Side-chain swaps in a minibinder against a cytochrome c5 family protein

The target, a cytochrome c5 family protein from Gammaproteobacteria: MKKLLVMSAVAALTLSANVLAQDGKAVYDKACHVCHSMGVAGAPKSHNEADWAPRLKLGLGELVKVVKKGKGAMPPGGMCTDCTDADYQAAIKYMSSAKK

The starting design, an 80-residue minibinder: SRIADFLRRLRESKGRVSRAEMEELFEEMFELLRESGIEEDMRQELRYIVELLQRHWRQNKGMEPKYVVKILISIVEMLQ

A model of the two together, with the target as the first chain:
Amino acid sequence: MKKLLVMSAVAALTLSANVLAQDGKAVYDKACHVCHSMGVAGAPKSHNEADWAPRLKLGLGELVKVVKKGKGAMPPGGMCTDCTDADYQAAIKYMSSAKK
Amino acid sequence: SRIADFLRRLRESKGRVSRAEMEELFEEMFELLRESGIEEDMRQELRYIVELLQRHWRQNKGMEPKYVVKILISIVEMLQ
Repeated sequence: MKKLLVMSAVAALTLSANVLAQDGKAVYDKACHVCHSMGVAGAPKSHNEADWAPRLKLGLGELVKVVKKGKGAMPPGGMCTDCTDADYQAAIKYMSSAKK
Repeated sequence: SRIADFLRRLRESKGRVSRAEMEELFEEMFELLRESGIEEDMRQELRYIVELLQRHWRQNKGMEPKYVVKILISIVEMLQ
């Protein structure tokens, strides 16, 4: 195998890893707030450690899969029509963190 | 009561709601919020949430009505 092919594959992976996510608060405000701000339909309430602790045990990757698949009253993809996986991670990090 | 009647209507729909019927459900939801005895801060927050849900419903033609109905049921239950 030529070194050129290896370098091309690595460069492609690094370019993909550099894709910028939307701001987590912005995603939350537009798509997640409806249910997560007040815990509607059993949604873990934003910034509430007790609600989020058991969910965070699954890991961010698994939580993204749950959002994309849907769960209970949360539709597939949540209410975000333009989110990437990184956008979902940013939103989950935002609403699962403690805040004043 | 009007809240109980609306909750029964939502539950009996079984998520089979036309787009025209969905708009009727939103109008009734807004009327219930206006008439409820809840605190004004809570009314304003719930109204904002319902407005945002309605906007998502109108803009996302792929959203199944059953999810909107389930969310409305949860909000109406908060009014009881």

The site is largely nonpolar. Binder helix 3 lies against a helical stretch of the target carrying K30, H33, V34 and M38, and the following binder loop reaches target M79 and T81. Binder helix 4 covers target C35 and two target loop segments, V40 to A41 and A73 to P76.

Each effect comes from comparing modelled interfaces, so structures and outcomes alike are computed, not measured. All swaps are in the binder, and each mutant is made from and compared with the parent, meaning the best design so far.

I49F replaces a helix 3 isoleucine that rests on target V34 and M38. The mutant is predicted to bind far worse, and no reliable bound arrangement emerges. The space over these two residues probably suits a compact aliphatic side chain better than a rigid aromatic ring.

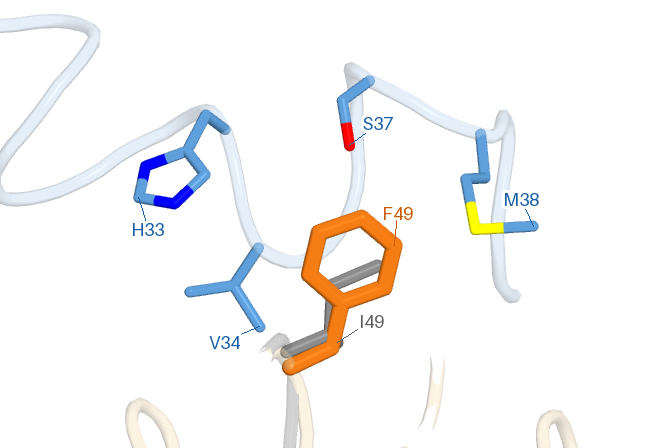
I49F beside target H33, V34, S37 and M38, with the old side chain gray, the new one orange and target residues blue. Dashes in these pictures mark polar contacts in a single prediction; the discussion ignores those that don't recur across predictions.

M63L changes a loop methionine that touches target M79. This mutant is predicted to bind far better and becomes the parent. L63 keeps the contact with M79 and adds one with target P75. Leucine is branched and less flexible than methionine, so it may settle more snugly between these nonpolar side chains while giving up less freedom.

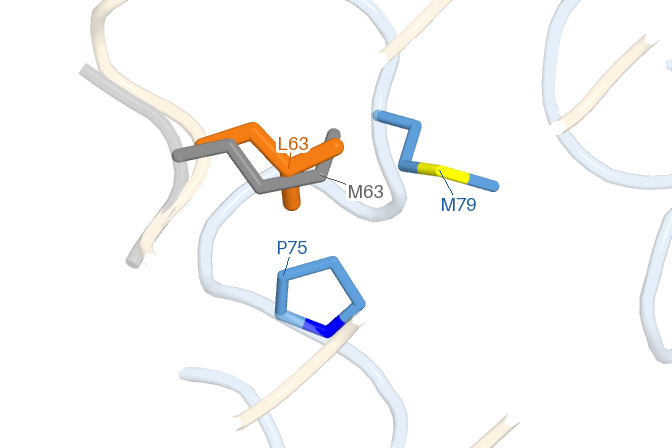
M63L with target P75 and M79.

I71L alters the helix 4 residue lying against target C35. The swap is predicted to be strongly deleterious. L71 still meets C35, but binder L53 loses target V34 and binder S74 loses target V40. Leucine and isoleucine differ only in where they branch, which suggests that a small change of shape here shifts how both helices sit.

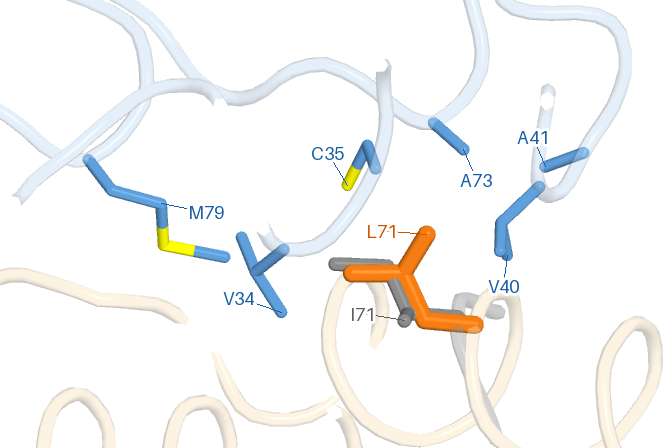
I71L among target V34, C35, V40 and A41.

L53F/Y67V/I75Y/M78K spans both contact helices. In the parent, L53 touches target V34, Y67 covers target A73 to P76, I75 meets target V40 and M78 meets target M38. The mutant is predicted to bind far worse and cannot be placed on the target with confidence. Added bulk, a lost ring and a charge on a nonpolar surface could each contribute, but their effects are not separated.

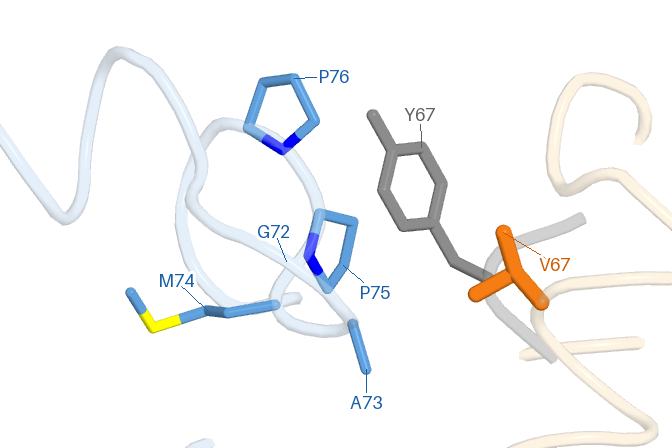
The Y67V swap of this mutant, with target G72 to P76.

N60D puts a negative charge on a loop position that contacts target T81. It is predicted to be neutral, and the parent is unchanged. D60 retains the contact, while binder H56 gains one with target A31. Aspartate has nearly the shape of asparagine, which may matter more here than charge.

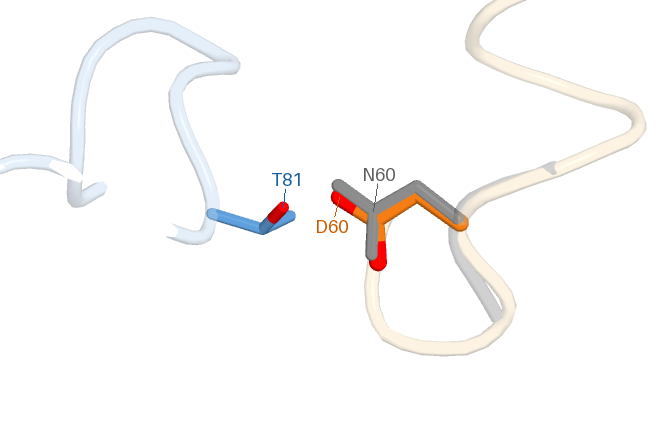
N60D next to target T81.

S74F replaces a helix 4 serine that sits against target V40 and A41 and hydrogen-bonds to the A41 backbone. Predicted binding is far worse, with no dependable model of the complex. The phenylalanine side chain cannot make that hydrogen bond and is probably too large for so close an approach to the target main chain.

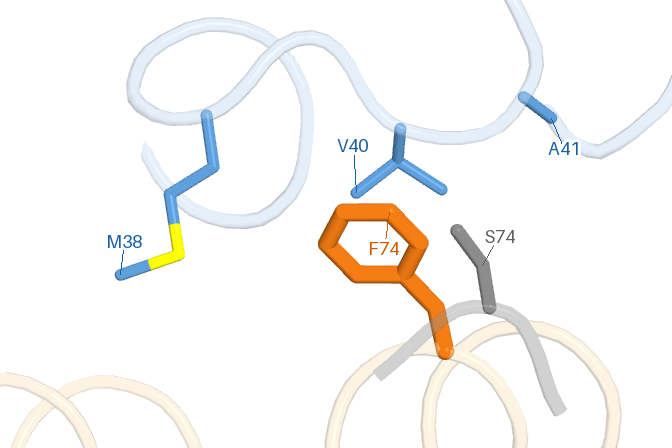
S74F with target M38, V40 and A41.

L52R exchanges a helix 3 leucine in contact with target V34 for a long, charged residue. The mutant is predicted to bind worse. R52 forms a hydrogen bond to the backbone of target K30 but no longer rests on V34. The new bond, which must compete with water, apparently does not repay the lost nonpolar contact.

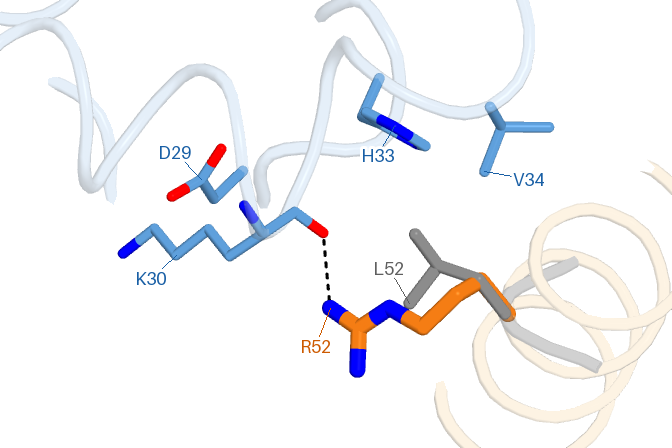
L52R with target D29, K30, H33 and V34.

L53M/H56W/K70M/I71L changes the residues that touch target V34, M79, A73 and C35, respectively; H56 also hydrogen-bonds to the target K30 backbone. The combination is predicted to be strongly deleterious, and the binder's placement becomes uncertain. I71L carries a large penalty alone and may be enough to explain this, so little can be concluded about the other swaps.

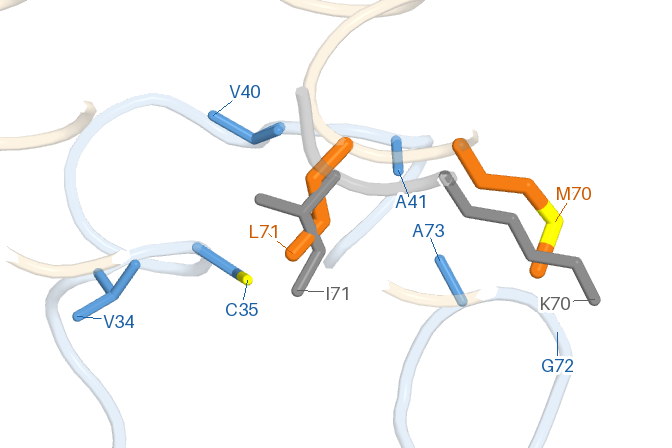
The I71L and K70M swaps, with target V34, C35, V40, A41, G72 and A73.

Y67E replaces the helix 4 tyrosine that lies across target A73, M74, P75 and P76. The mutant is predicted to bind far worse and yields no trustworthy complex. Aromatic rings stack well against prolines, and a smaller, charged glutamate probably cannot cover this loop in the same way.

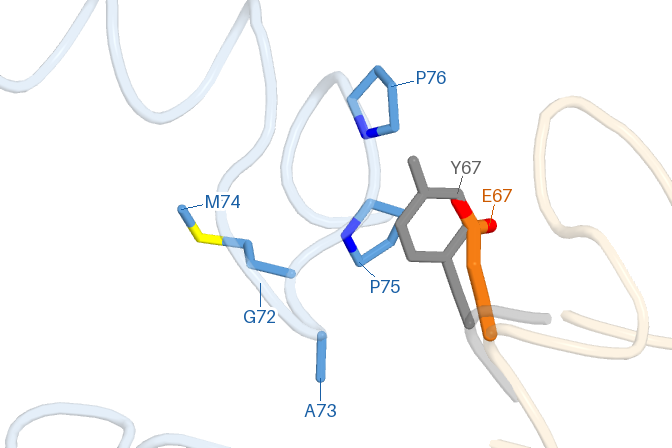
Y67E beside the target loop from G72 to P76.

In L46R/L52R/L53K/K70L, the original L46 touches target M38, L52 and L53 touch target V34, and K70 touches target A73. The set is predicted to be strongly deleterious, leaving no well-defined interface. Three positive charges on the nonpolar face of helix 3 are a plausible cause, although only L52R has been shown to be unfavorable alone in these predictions.

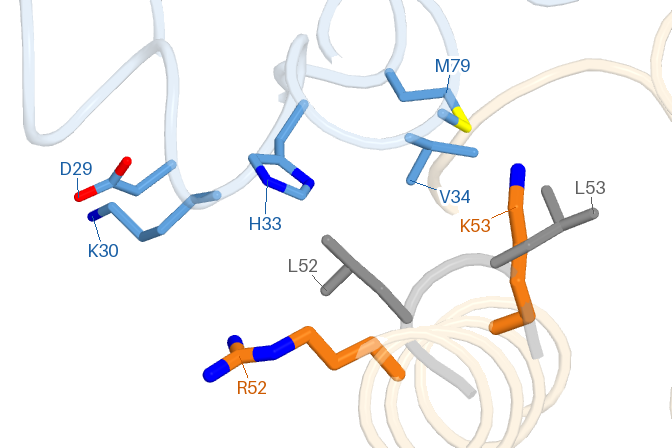
L52R and L53K, with the mutant laid onto the parent's pose, near target D29, K30, H33, V34 and M79.

E23D shortens an acidic residue in helix 2 that has no lasting contact with the target. The mutant is predicted to bind about as well as the parent and is not carried forward. D23 makes no steady contact either, consistent with a conservative change away from the site.

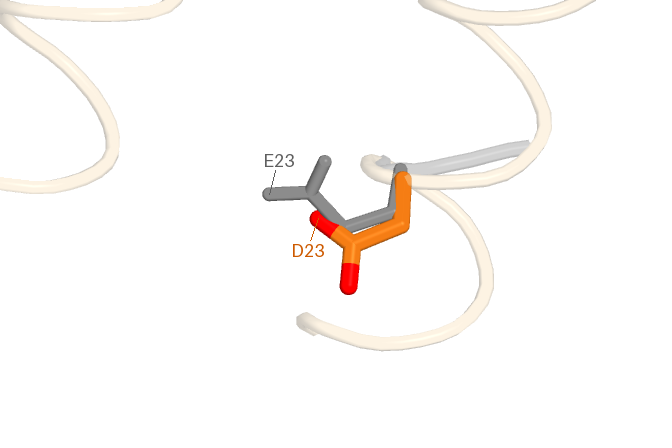
E23D, with no target residue near enough to be drawn.

E45T/Y67M/I71V/I75Y alters the residues resting on target M38, the A73 to P76 loop, C35 and V40, respectively. It is predicted to bind far worse, and the complex is too uncertain to assign new contacts. Loss of the Y67 ring is a reasonable suspect given Y67E, but none of these swaps is examined alone.

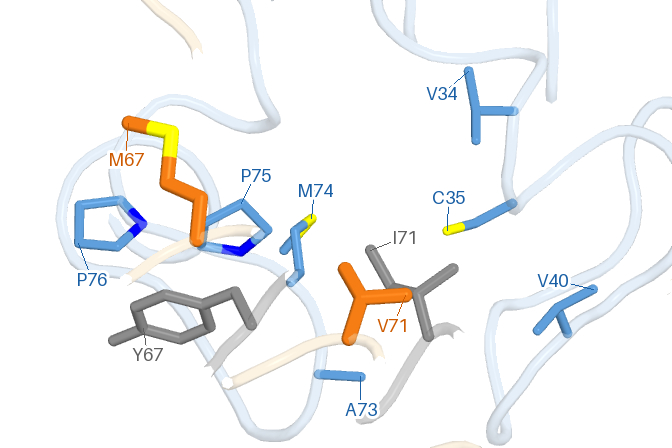
The Y67M and I71V swaps, with target V34, C35, V40 and A73 to P76.

M29L/R34A/H56N/N60D combines two helix 2 positions that lack steady target contacts with two at the interface. H56 hydrogen-bonds to the target K30 backbone and touches target M79, and N60 touches target T81. The mutant is predicted to bind better, and all four swaps join M63L in the new parent. N56 and D60 keep the same partners, and binder L29 and A34 remain off the interface, so the contacts do not explain the gain. N60D alone appears neutral, which points to the other swaps or to their combination.

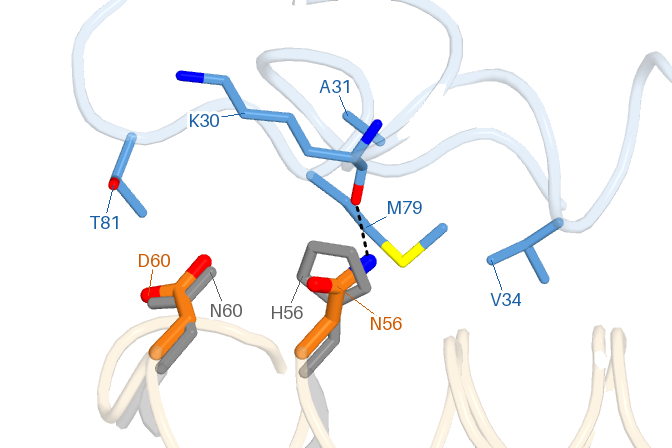
The H56N and N60D swaps, with target K30, A31, V34, M79 and T81.

K70A trims a helix 4 lysine that leans on target A73. The swap is predicted to be neutral, and the parent keeps its lysine. A70 only grazes A73, suggesting that neither this contact nor the positive charge contributes much.

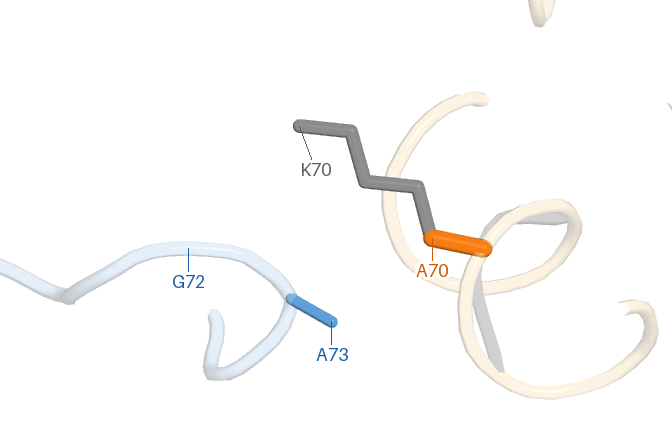
K70A with target G72 and A73.

D60T changes the loop aspartate lying against target T81. The mutant is predicted to bind worse. T60 still touches T81, and binder I49 gains a contact with target M38, so the contacts offer no clear cause. Threonine branches close to the backbone and may suit this loop's conformation less well than aspartate or asparagine.

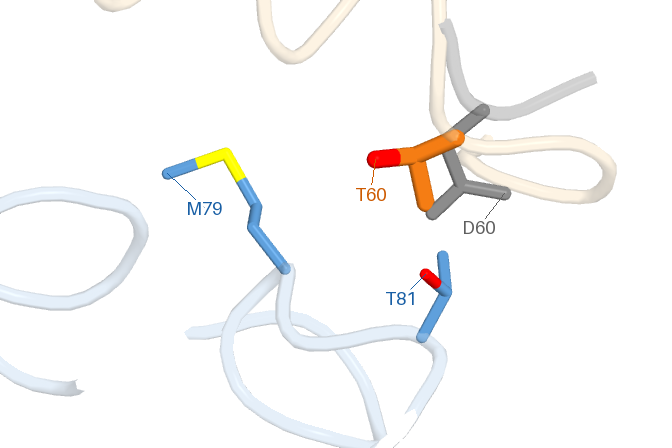
D60T with target M79 and T81.

L52F enlarges the leucine that, in the current parent, contacts target H33 and V34. It is predicted to be strongly deleterious, with no convincing bound position. Taken with L52R, this suggests that the position needs both the nonpolar character and the modest size of leucine.

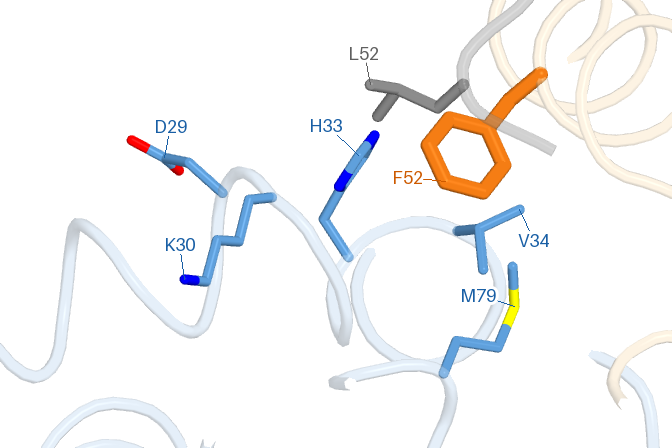
L52F with target D29, K30, H33, V34 and M79.

Y67Q puts an uncharged polar residue in place of the tyrosine spanning target A73 to P76. The mutant is predicted to bind far worse. Q67 reaches target A73 and P75 but not M74 or P76. Elsewhere, binder L53 loses target M79 and binder D60 loses target T81, while binder K61 picks up M79. Since glutamine and glutamate both fare badly, the missing ring is a likelier cause than charge alone.

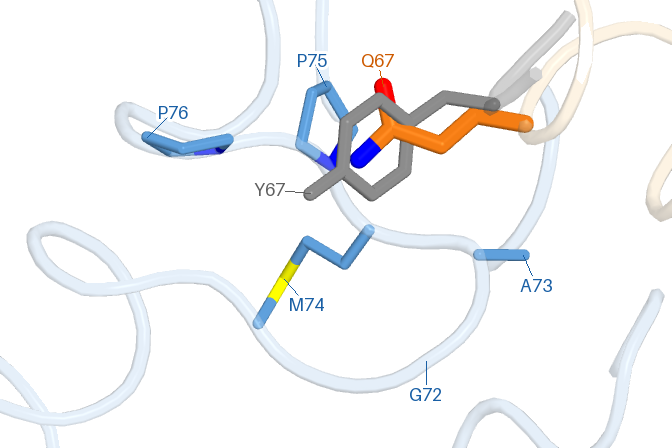
Y67Q beside target G72, A73, M74, P75 and P76.

The best design overall is M29L/R34A/H56N/N60D/M63L. It is predicted to bind far better than the starting design, and its interface is modelled with confidence. Its sequence is: SRIADFLRRLRESKGRVSRAEMEELFEELFELLAESGIEEDMRQELRYIVELLQRNWRQDKGLEPKYVVKILISIVEMLQ

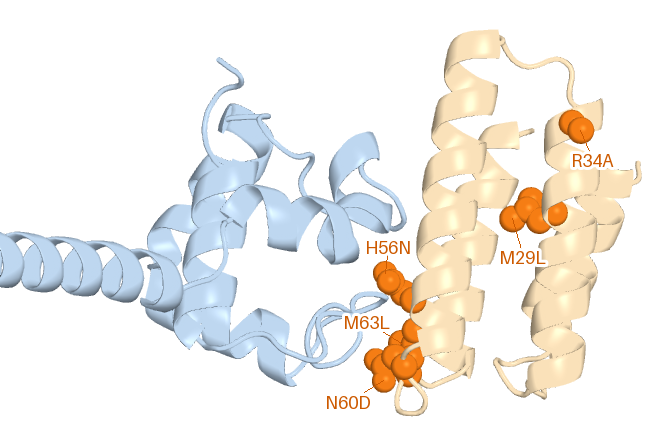
The whole final complex, with the target pale blue, the binder pale orange and the side chains that differ from the start as orange spheres.

Against this target, the predictions favor a closely fitted nonpolar face. On the binder, that means leucine at 63 against target P75 and M79, and tyrosine at 67 across the target's A73 to P76 loop. It also means medium-sized aliphatic residues, I49 and L52, over target V34, and isoleucine rather than leucine at 71 against target C35. Binder M42, L46, L53, I75 and M78 extend this face, though their individual importance is untested.

The favored polar residues are compact: serine at 74, bonded to the target A41 backbone, and aspartate or asparagine at 60 beside target T81. Either asparagine or histidine at 56 can reach the target K30 backbone. Binder position 70 tolerates alanine, and position 23 tolerates aspartate. The predictions argue against phenylalanine at 49, 52 or 74, positive charge in place of the leucine at 52, threonine at 60, and removing the ring at 67.